# Fitting a minibinder to ALG13

How does a small helical protein hold a surface where greasy side chains, exposed backbone and charges lie side by side? Carbon has to be buried without stranding the polar groups around it. That was the problem posed by this site on the UDP-N-acetylglucosamine transferase subunit ALG13 from Nematocida ausubeli, and our starting point was a 90-residue minibinder.

The target sequence: MRLVITTGSFGFNQLIDRIILSIDIISLQYNEIYIQYGMKEPESLKNLCLDGIPVRIHKVRYYSDINEFVMGADLIITHGGTGTVISLLGNTSLLGNIPFIVIPNKELINNHQVEYCDSISSDIFVSDLDSVVNDILKGGVQKRRLGLSESLWAEEIMPYL

The starting binder: MSKRDKYLYIIVAHMFEKIMEEDPENEEKWDDMYEDLKDLVKKGKISEKTIEKTVKKYSKLIEKAKNPEKVKKMIKALKIVVKKINKYYS

Co-folded model of the target and the binder:
């Protein structure tokens, strides 16, 4: 199965560090992992040694199109960036019902991720650094759809966002 | 919070994330404006009219932004989206 991790343009090294720390366990379920790491690649990813671990790691600093980057994923782990969450909610025709988990990045200055994620946590799966590995191992996180029509969201709202 | 209000909340949060990226030197003042709009969302009172009232309160901030025309376009887009969502749930 394929795991895809996005961390925004600034990055979220605590999340990547947590994934790498548990790579042995995660690789039992996910034999292919895509990691977008942002501004500064964490040392844990840069120095990653997979000796004897049957997993393929694909890492990039940035992607140009989130839909192409996450396509074919069985699970998406993402930071709480509003643009990323809006994109994952809005384009079900390409992405289908791929489950995604949102981990708000508490380390950003003036970070509104925690607050807005809490406000919509009944509609999306919000987790944290302590729980994320267990949530990955559980697999099937139910994707929540907006209570709006998908055509309204995709065709009339997202073009303005 | 209603389903309508939840969608309006993430949209307001997103728009102000973009405005703060465009004009980071005024981030604290943009956060004040964001908090006012967030309060309107939580109270179920956000509309084109209440956004226009908030815009008037922050008119100096908008005019002194790093790129005031781009910020004005983002605020116009927010008003359009709020109108569309409010109409859908009306």
């Amino acid at each position: 199965m394929r795991l895809v991790i996005t961390t925004g343009s600034f990055g979220f090294n605590q999340l990547i560090d947590r994934i790498i720390l548990s790579i042995d366990i995660i690789s039992l379920q996910y034999n292919e992992i895509y990691i977008q790491y942002g501004m500064k690649e964490p040392e844990s990813l840069k120095n990653l040694c997979l000796d004897g671990i049957p997993v393929r790691i694909h890492k990039v600093r940035y992607y140009s199109d989130i839909n192409e980057f996450v396509m074919g994923a069985d699970l998406i782990i993402t930071h709480g960036g509003t643009g990323t969450v809006i994109s994952l909610l809005g384009n079900t025709s390409l992405l289908g019902n791929i489950p995604f988990i949102v981990i708000p990045n508490k380390e950003l200055i003036n970070n509104h991720q925690v607050e807005y994620c809490d406000s919509i946590s009944s509609d999306i799966f919000v987790s944290d650094l302590d729980s994320v590995v267990n949530d990955i191992l559980k697999g099937g996180v139910q994707k929540r759809r907006l209570g709006l029509s998908e055509s309204l969201w995709a065709e009339e709202i997202m073009p303005y966002l | 919070m209603s389903k309508r209000d939840k969608y309006l909340y993430i949209i307001v949060a997103h728009m102000f994330e973009k405005i703060m990226e465009e004009d980071p030197e005024n981030e604290e003042k943009w956060d004040d404006m964001y908090e006012d709009l967030k309060d309107l969302v939580k109270k179920g009172k956000i509309s084109e009219k209440t956004i226009e009232k908030t815009v008037k309160k922050y008119s100096k901030l908008i005019e002194k932004a790093k790129n005031p025309e781009k910020v004005k376009k983002m605020i116009k887009a927010l008003k359009i989206v709020v109108k569309k969502i409010n109409k859908y749930y009306s």

Nothing here was measured: the structures were computed, and every effect on binding was judged from those models. Each variant was compared with the template, the best design up to that point. Replaced residues always belong to the binder, and the residues they touch belong to the target.

## Around the target's Leu148 and Asn110

We began in the binder's first helix, with tryptophan in place of Tyr7. The tyrosine lay against Leu146, Gly147 and Leu148 and hydrogen-bonded to the Gly147 backbone. Predicted binding was tighter, and this became the template. Tryptophan gave up that bond but also reached Leu89, Gly90 and Trp153, so its broader ring probably filled this nonpolar patch better.

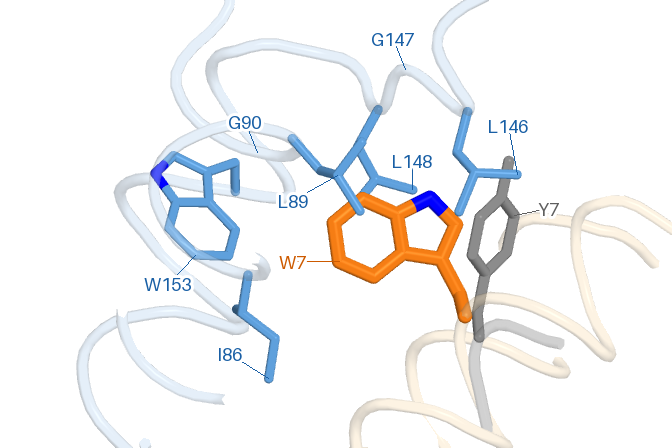
Tryptophan in place of Tyr7 near Leu89, Leu146 and Trp153, with the old side chain gray, the new one orange and target residues blue. Here and below, any dashes link polar atoms that lie close in one sampled model; the text counts only contacts that most of the models share.

Next came glutamine in place of Glu27, a second-helix residue hydrogen-bonded to Asn110. It left an equally good binder in the prediction, and the template stood. Glutamine touched Asn110 without the bond, which apparently mattered little.

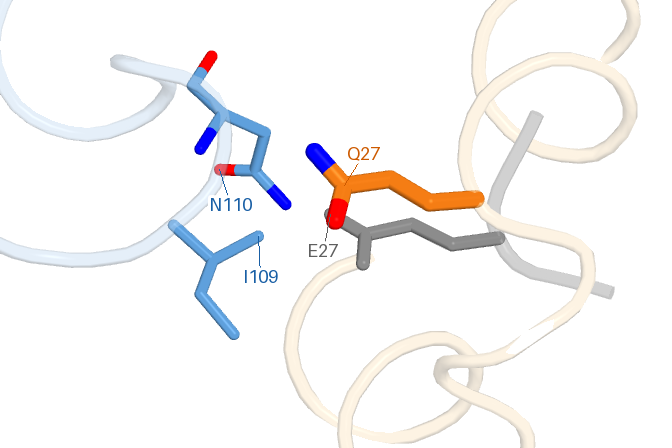
Glutamine in place of Glu27, beside Ile109 and Asn110.

In the fourth helix we tried histidine in place of Tyr89, which rested on Leu148. This variant was expected to stick as well as the template, and was not kept. Histidine leaned on Trp153 instead, perhaps an even exchange.

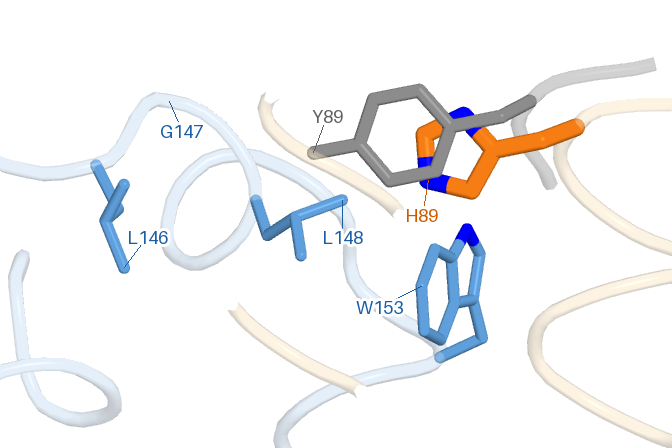
Histidine in place of Tyr89, near Leu148 and Trp153.

Then came asparagine in place of Tyr89, with alanine in place of Ile85, which touched Ile157. The prediction was for probably looser binding. The complex could not be modeled with confidence, so we cannot describe new contacts or blame either replacement.

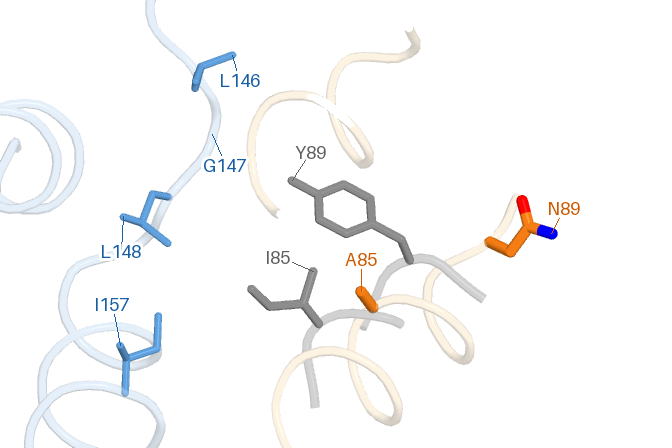
Asparagine in place of Tyr89 and alanine in place of Ile85, with Leu148 and Ile157.

Another pair put serine in place of Met1, which touched Ser119 from the chain's tip, and valine in place of Trp7 in its nonpolar patch. The modeled complex was destabilized. Serine found no lasting partner, and valine fell short of Leu89 and Gly90; either loss could have contributed.

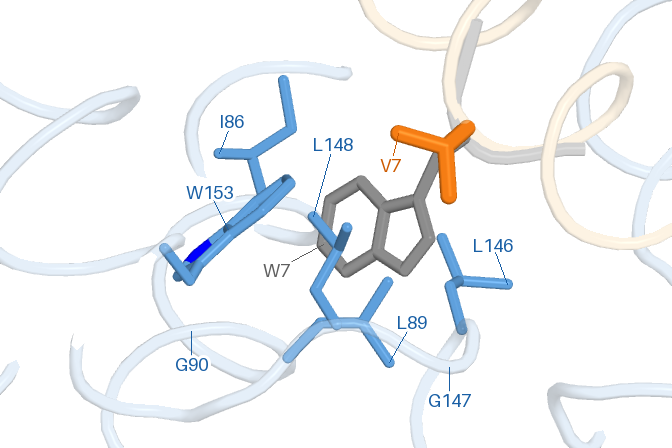
Valine in place of Trp7, near Leu89, Gly90 and Leu148.

## Along the target's helices and their edges

In the fourth helix, we put methionine in place of Ala77, which touched Tyr160, and arginine in place of Lys84, which lay on Ile157 and formed a salt bridge with Glu156. Predicted binding matched the template's, so neither stayed. Methionine still met Tyr160, while arginine traded the bridge for hydrogen bonds to Tyr160 and the Glu156 backbone, seemingly without net gain.

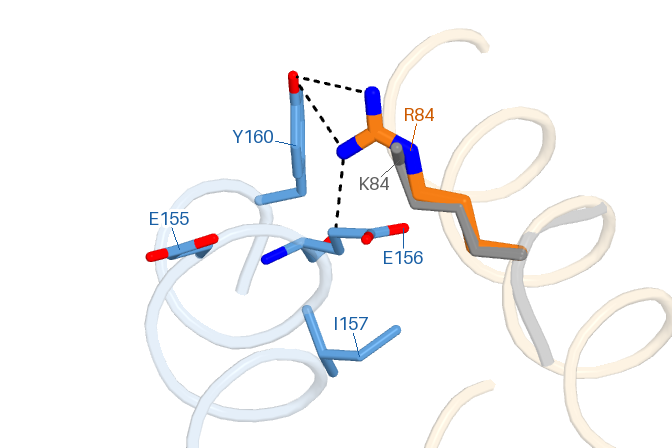
Arginine in place of Lys84, beside Glu156 and Tyr160.

Back in the first helix, we tried leucine in place of Ala13, which only grazed Thr82 and Tyr116. That left a far stronger predicted binder, and it became the template. Leucine settled against Thr82, His112 and Tyr116. It likely filled a gap that a methyl group could not, burying carbon against the rings of its neighbors.

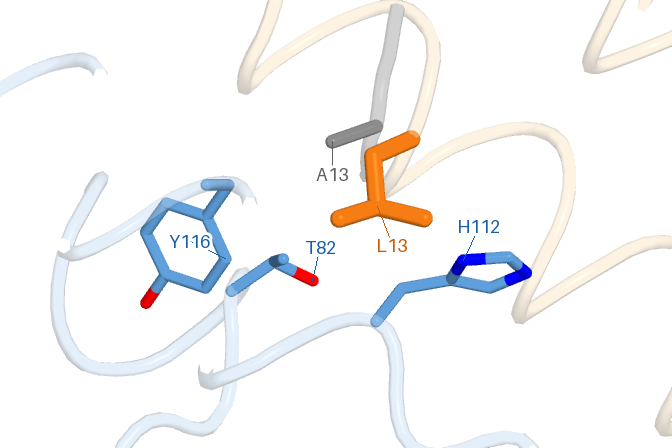
Leucine in place of Ala13, among Thr82, His112 and Tyr116.

Near the start of that helix came serine in place of Lys3, which lay on Leu146. The variant was expected to hold as well as the template, which stayed unchanged. Serine hardly reached Leu146, suggesting that this contact was dispensable.

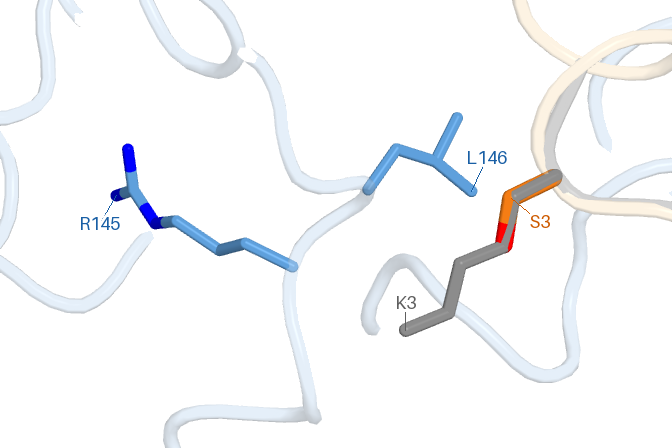
Serine in place of Lys3, near Arg145 and Leu146.

We then combined leucine in place of Ile10, which touched Thr82, Val85, Ile86 and Tyr116, with aspartate in place of Glu21, which had no regular partner. The model pointed to probably tighter binding, and both were carried forward. Leucine kept Ile86 and Tyr116, left the other two and reached Ile120, while the binder's Trp7 gained a hydrogen bond to the Leu146 backbone. Aspartate stayed clear of the target. Repacking around leucine is a plausible explanation, though the replacements were never separated.

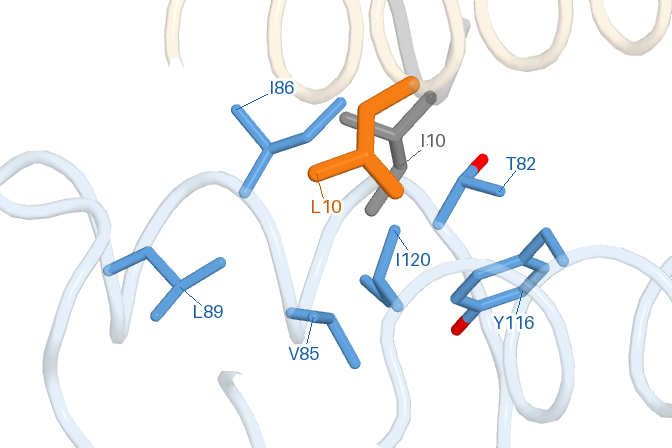
Leucine in place of Ile10, near Ile86, Tyr116 and Ile120.

Next was phenylalanine in place of His14, which touched Ile86 and hydrogen-bonded to Thr82, together with arginine in place of Lys84, the partner of Glu156. The modeled complex was about as stable, and neither was adopted. Phenylalanine lost the bond but added Gly83 and Leu161, and arginine kept the salt bridge. Extra packing may have offset the missing bond.

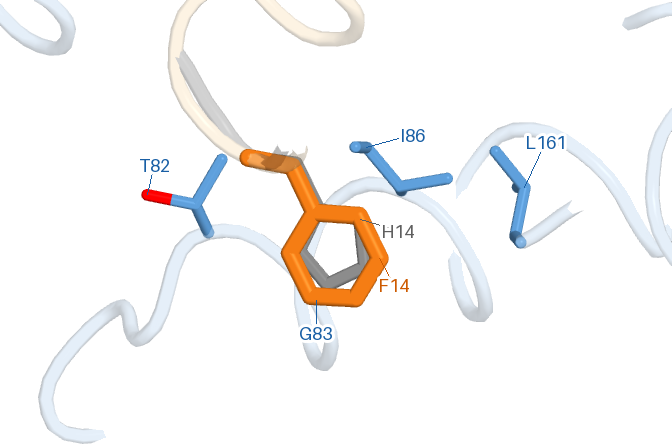
Phenylalanine in place of His14, near Thr82, Gly83, Ile86 and Leu161.

## The target's Leu89 patch and last helix

Here we put methionine in place of Trp7, which now spanned Ile86, Leu89, Gly90, Leu146 and Leu148, and tyrosine in place of the fourth helix's Val81, which sat on Ile157 and Tyr160. Predicted binding was much looser. Methionine lost Ile86, Gly90 and the backbone bond, while tyrosine hydrogen-bonded to the backbone of Ile157, Tyr160 and Leu161. Losing the ring may have hurt, but the bulky tyrosine could also have shifted the binder.

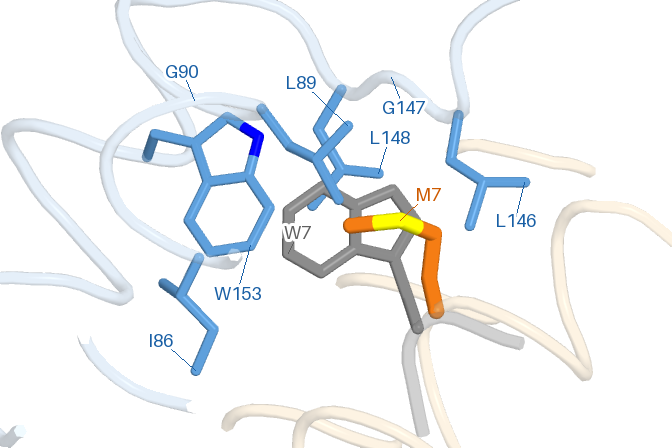
Methionine in place of Trp7, near Ile86, Leu89 and Leu146.

Then we tried isoleucine alone in place of Trp7, at the same patch. It left a weaker predicted binder. Isoleucine touched only Leu146 and Leu148 and had no way to donate the hydrogen bond. Being greasy was apparently not enough without the ring's reach.

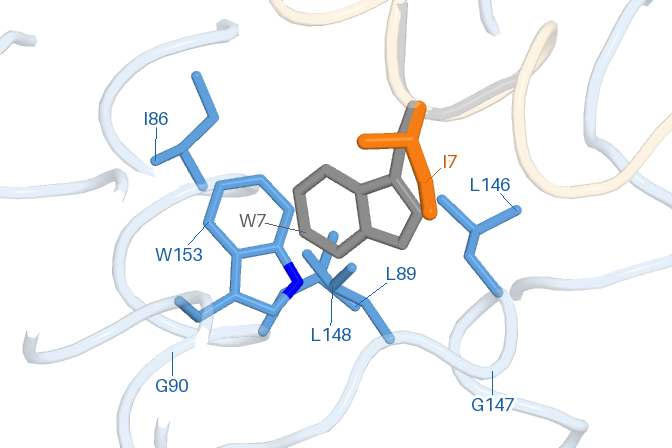
Isoleucine in place of Trp7, near Leu89, Leu146 and Leu148.

Toward the end of the fourth helix came isoleucine in place of Tyr88, which rested on Leu152. This variant was expected to stick less well than the template. Isoleucine still touched Leu152, so the contacts offer no clear explanation.

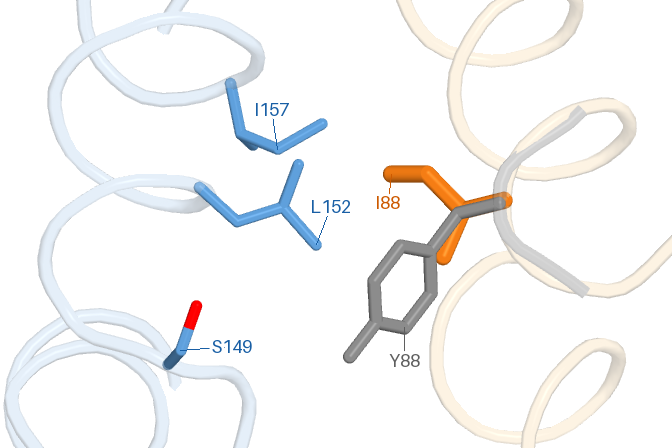
Isoleucine in place of Tyr88, beside Ser149, Leu152 and Ile157.

We next paired histidine in place of the first helix's Met15, which just brushed Tyr160, with asparagine in place of Ala77, which lay against it. Binding was predicted to be probably tighter, and the pair entered the template. Histidine hydrogen-bonded to the Tyr160 backbone, and asparagine kept its contact with that residue. Satisfying exposed backbone could explain the gain, but neither replacement was tested alone.

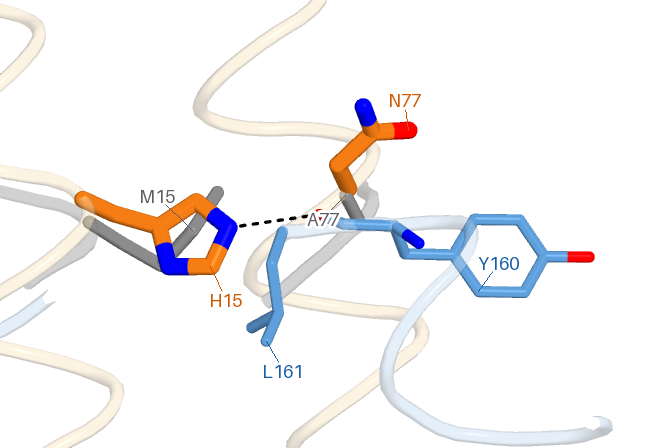
Histidine in place of Met15 and asparagine in place of Ala77, beside Tyr160 and Leu161.

## From the target's Asp123 to Leu161

In the first helix we tried leucine in place of Lys6, which lay along Ile120 and Leu146, hydrogen-bonded to Ser122 and formed a salt bridge with Asp123. The modeled complex was destabilized. Leucine kept the packing but neither polar interaction, suggesting that the charged tip mattered.

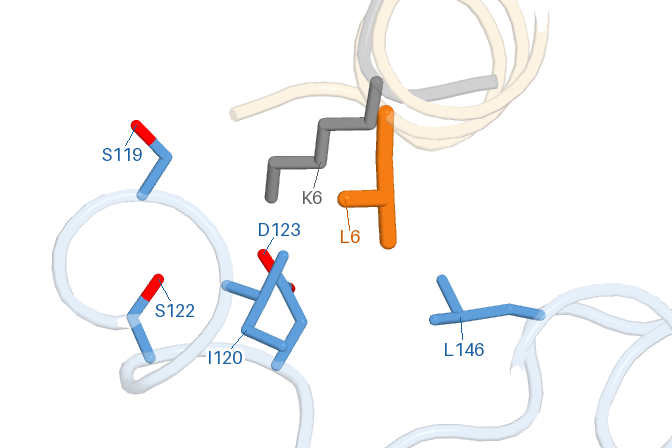
Leucine in place of Lys6, near Ile120, Ser122 and Asp123.

Isoleucine in place of Trp7 returned, now with phenylalanine in place of His15; both old residues had hydrogen-bonded to target backbone. Predicted binding was far looser. Isoleucine again reached only Leu146 and Leu148, and phenylalanine lay on Leu161 without bonding to Tyr160. The drop exceeded that for isoleucine alone, hinting that histidine contributed, although the templates differed.

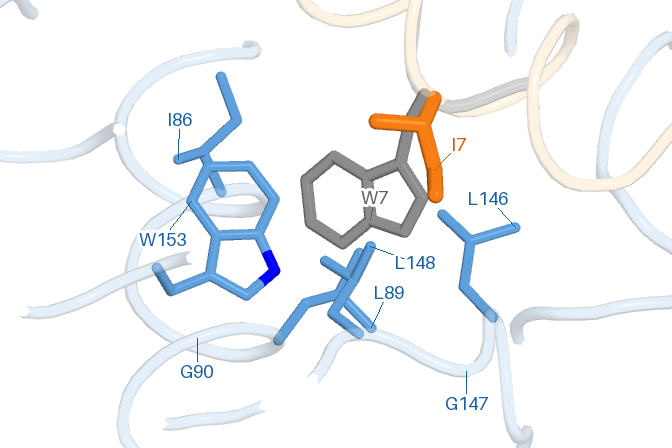
Isoleucine in place of Trp7, with Ile86, Leu89 and Leu148.

We also tried leucine in place of Val81, which sat on Ile157 and Tyr160. It left an equally good predicted binder and was not kept. Leucine added a contact with Leu161, to no evident benefit.

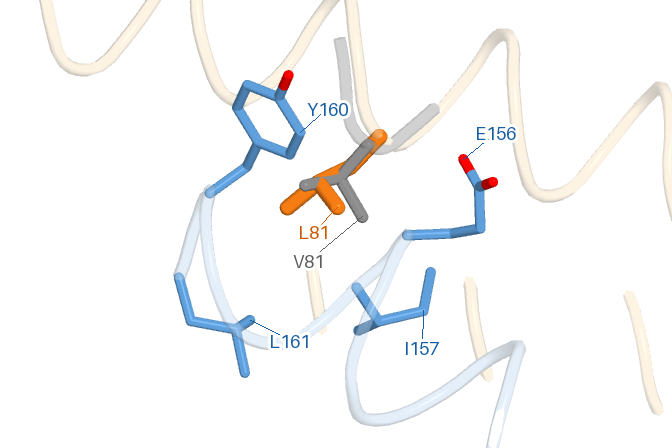
Leucine in place of Val81, near Ile157, Tyr160 and Leu161.

## The whole interface

The best design carried Trp7, Leu10, Leu13, His15, Asp21 and Asn77. Its interface was modeled confidently, and it was predicted to bind far better than the starting binder.

Its sequence: MSKRDKWLYLIVLHHFEKIMDEDPENEEKWDDMYEDLKDLVKKGKISEKTIEKTVKKYSKLIEKAKNPEKVKKMIKNLKIVVKKINKYYS

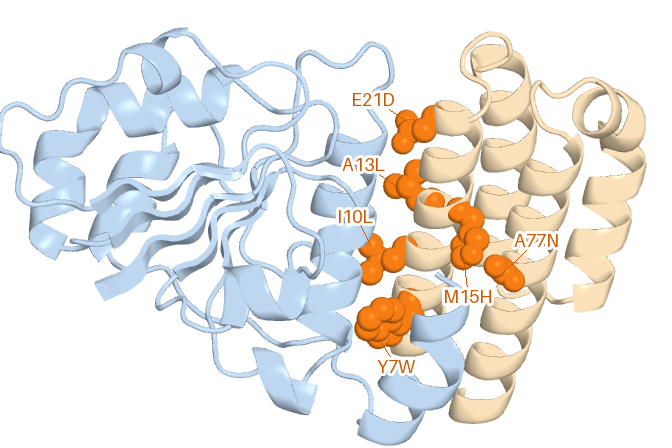
The whole final complex, with the target pale blue, the binder pale orange and side chains that differ from the start as orange spheres.

So what did this target want? The predictions favored a well-filled nonpolar face on the binder's first helix: tryptophan at 7, reaching the target's Leu89 and Gly90, and leucine at 13, against Thr82, His112 and Tyr116. Around that core they favored lysine at 6, facing the target's Asp123, and tyrosine at 88 on Leu152. Leucine at 10 and a hydrogen-bonding histidine at 15 were favored too, though each arrived with a second replacement.

Binder positions 3, 14, 27, 84 and 89 tolerated some change, and 81 accepted valine or leucine. The predictions argued against smaller aliphatic side chains at 7, leucine at 6, isoleucine at 88, and shrinking 85 and 89 together. Added contacts alone were no promise of tighter predicted binding; the clearest gain came from filling out a side chain that had scarcely reached the target.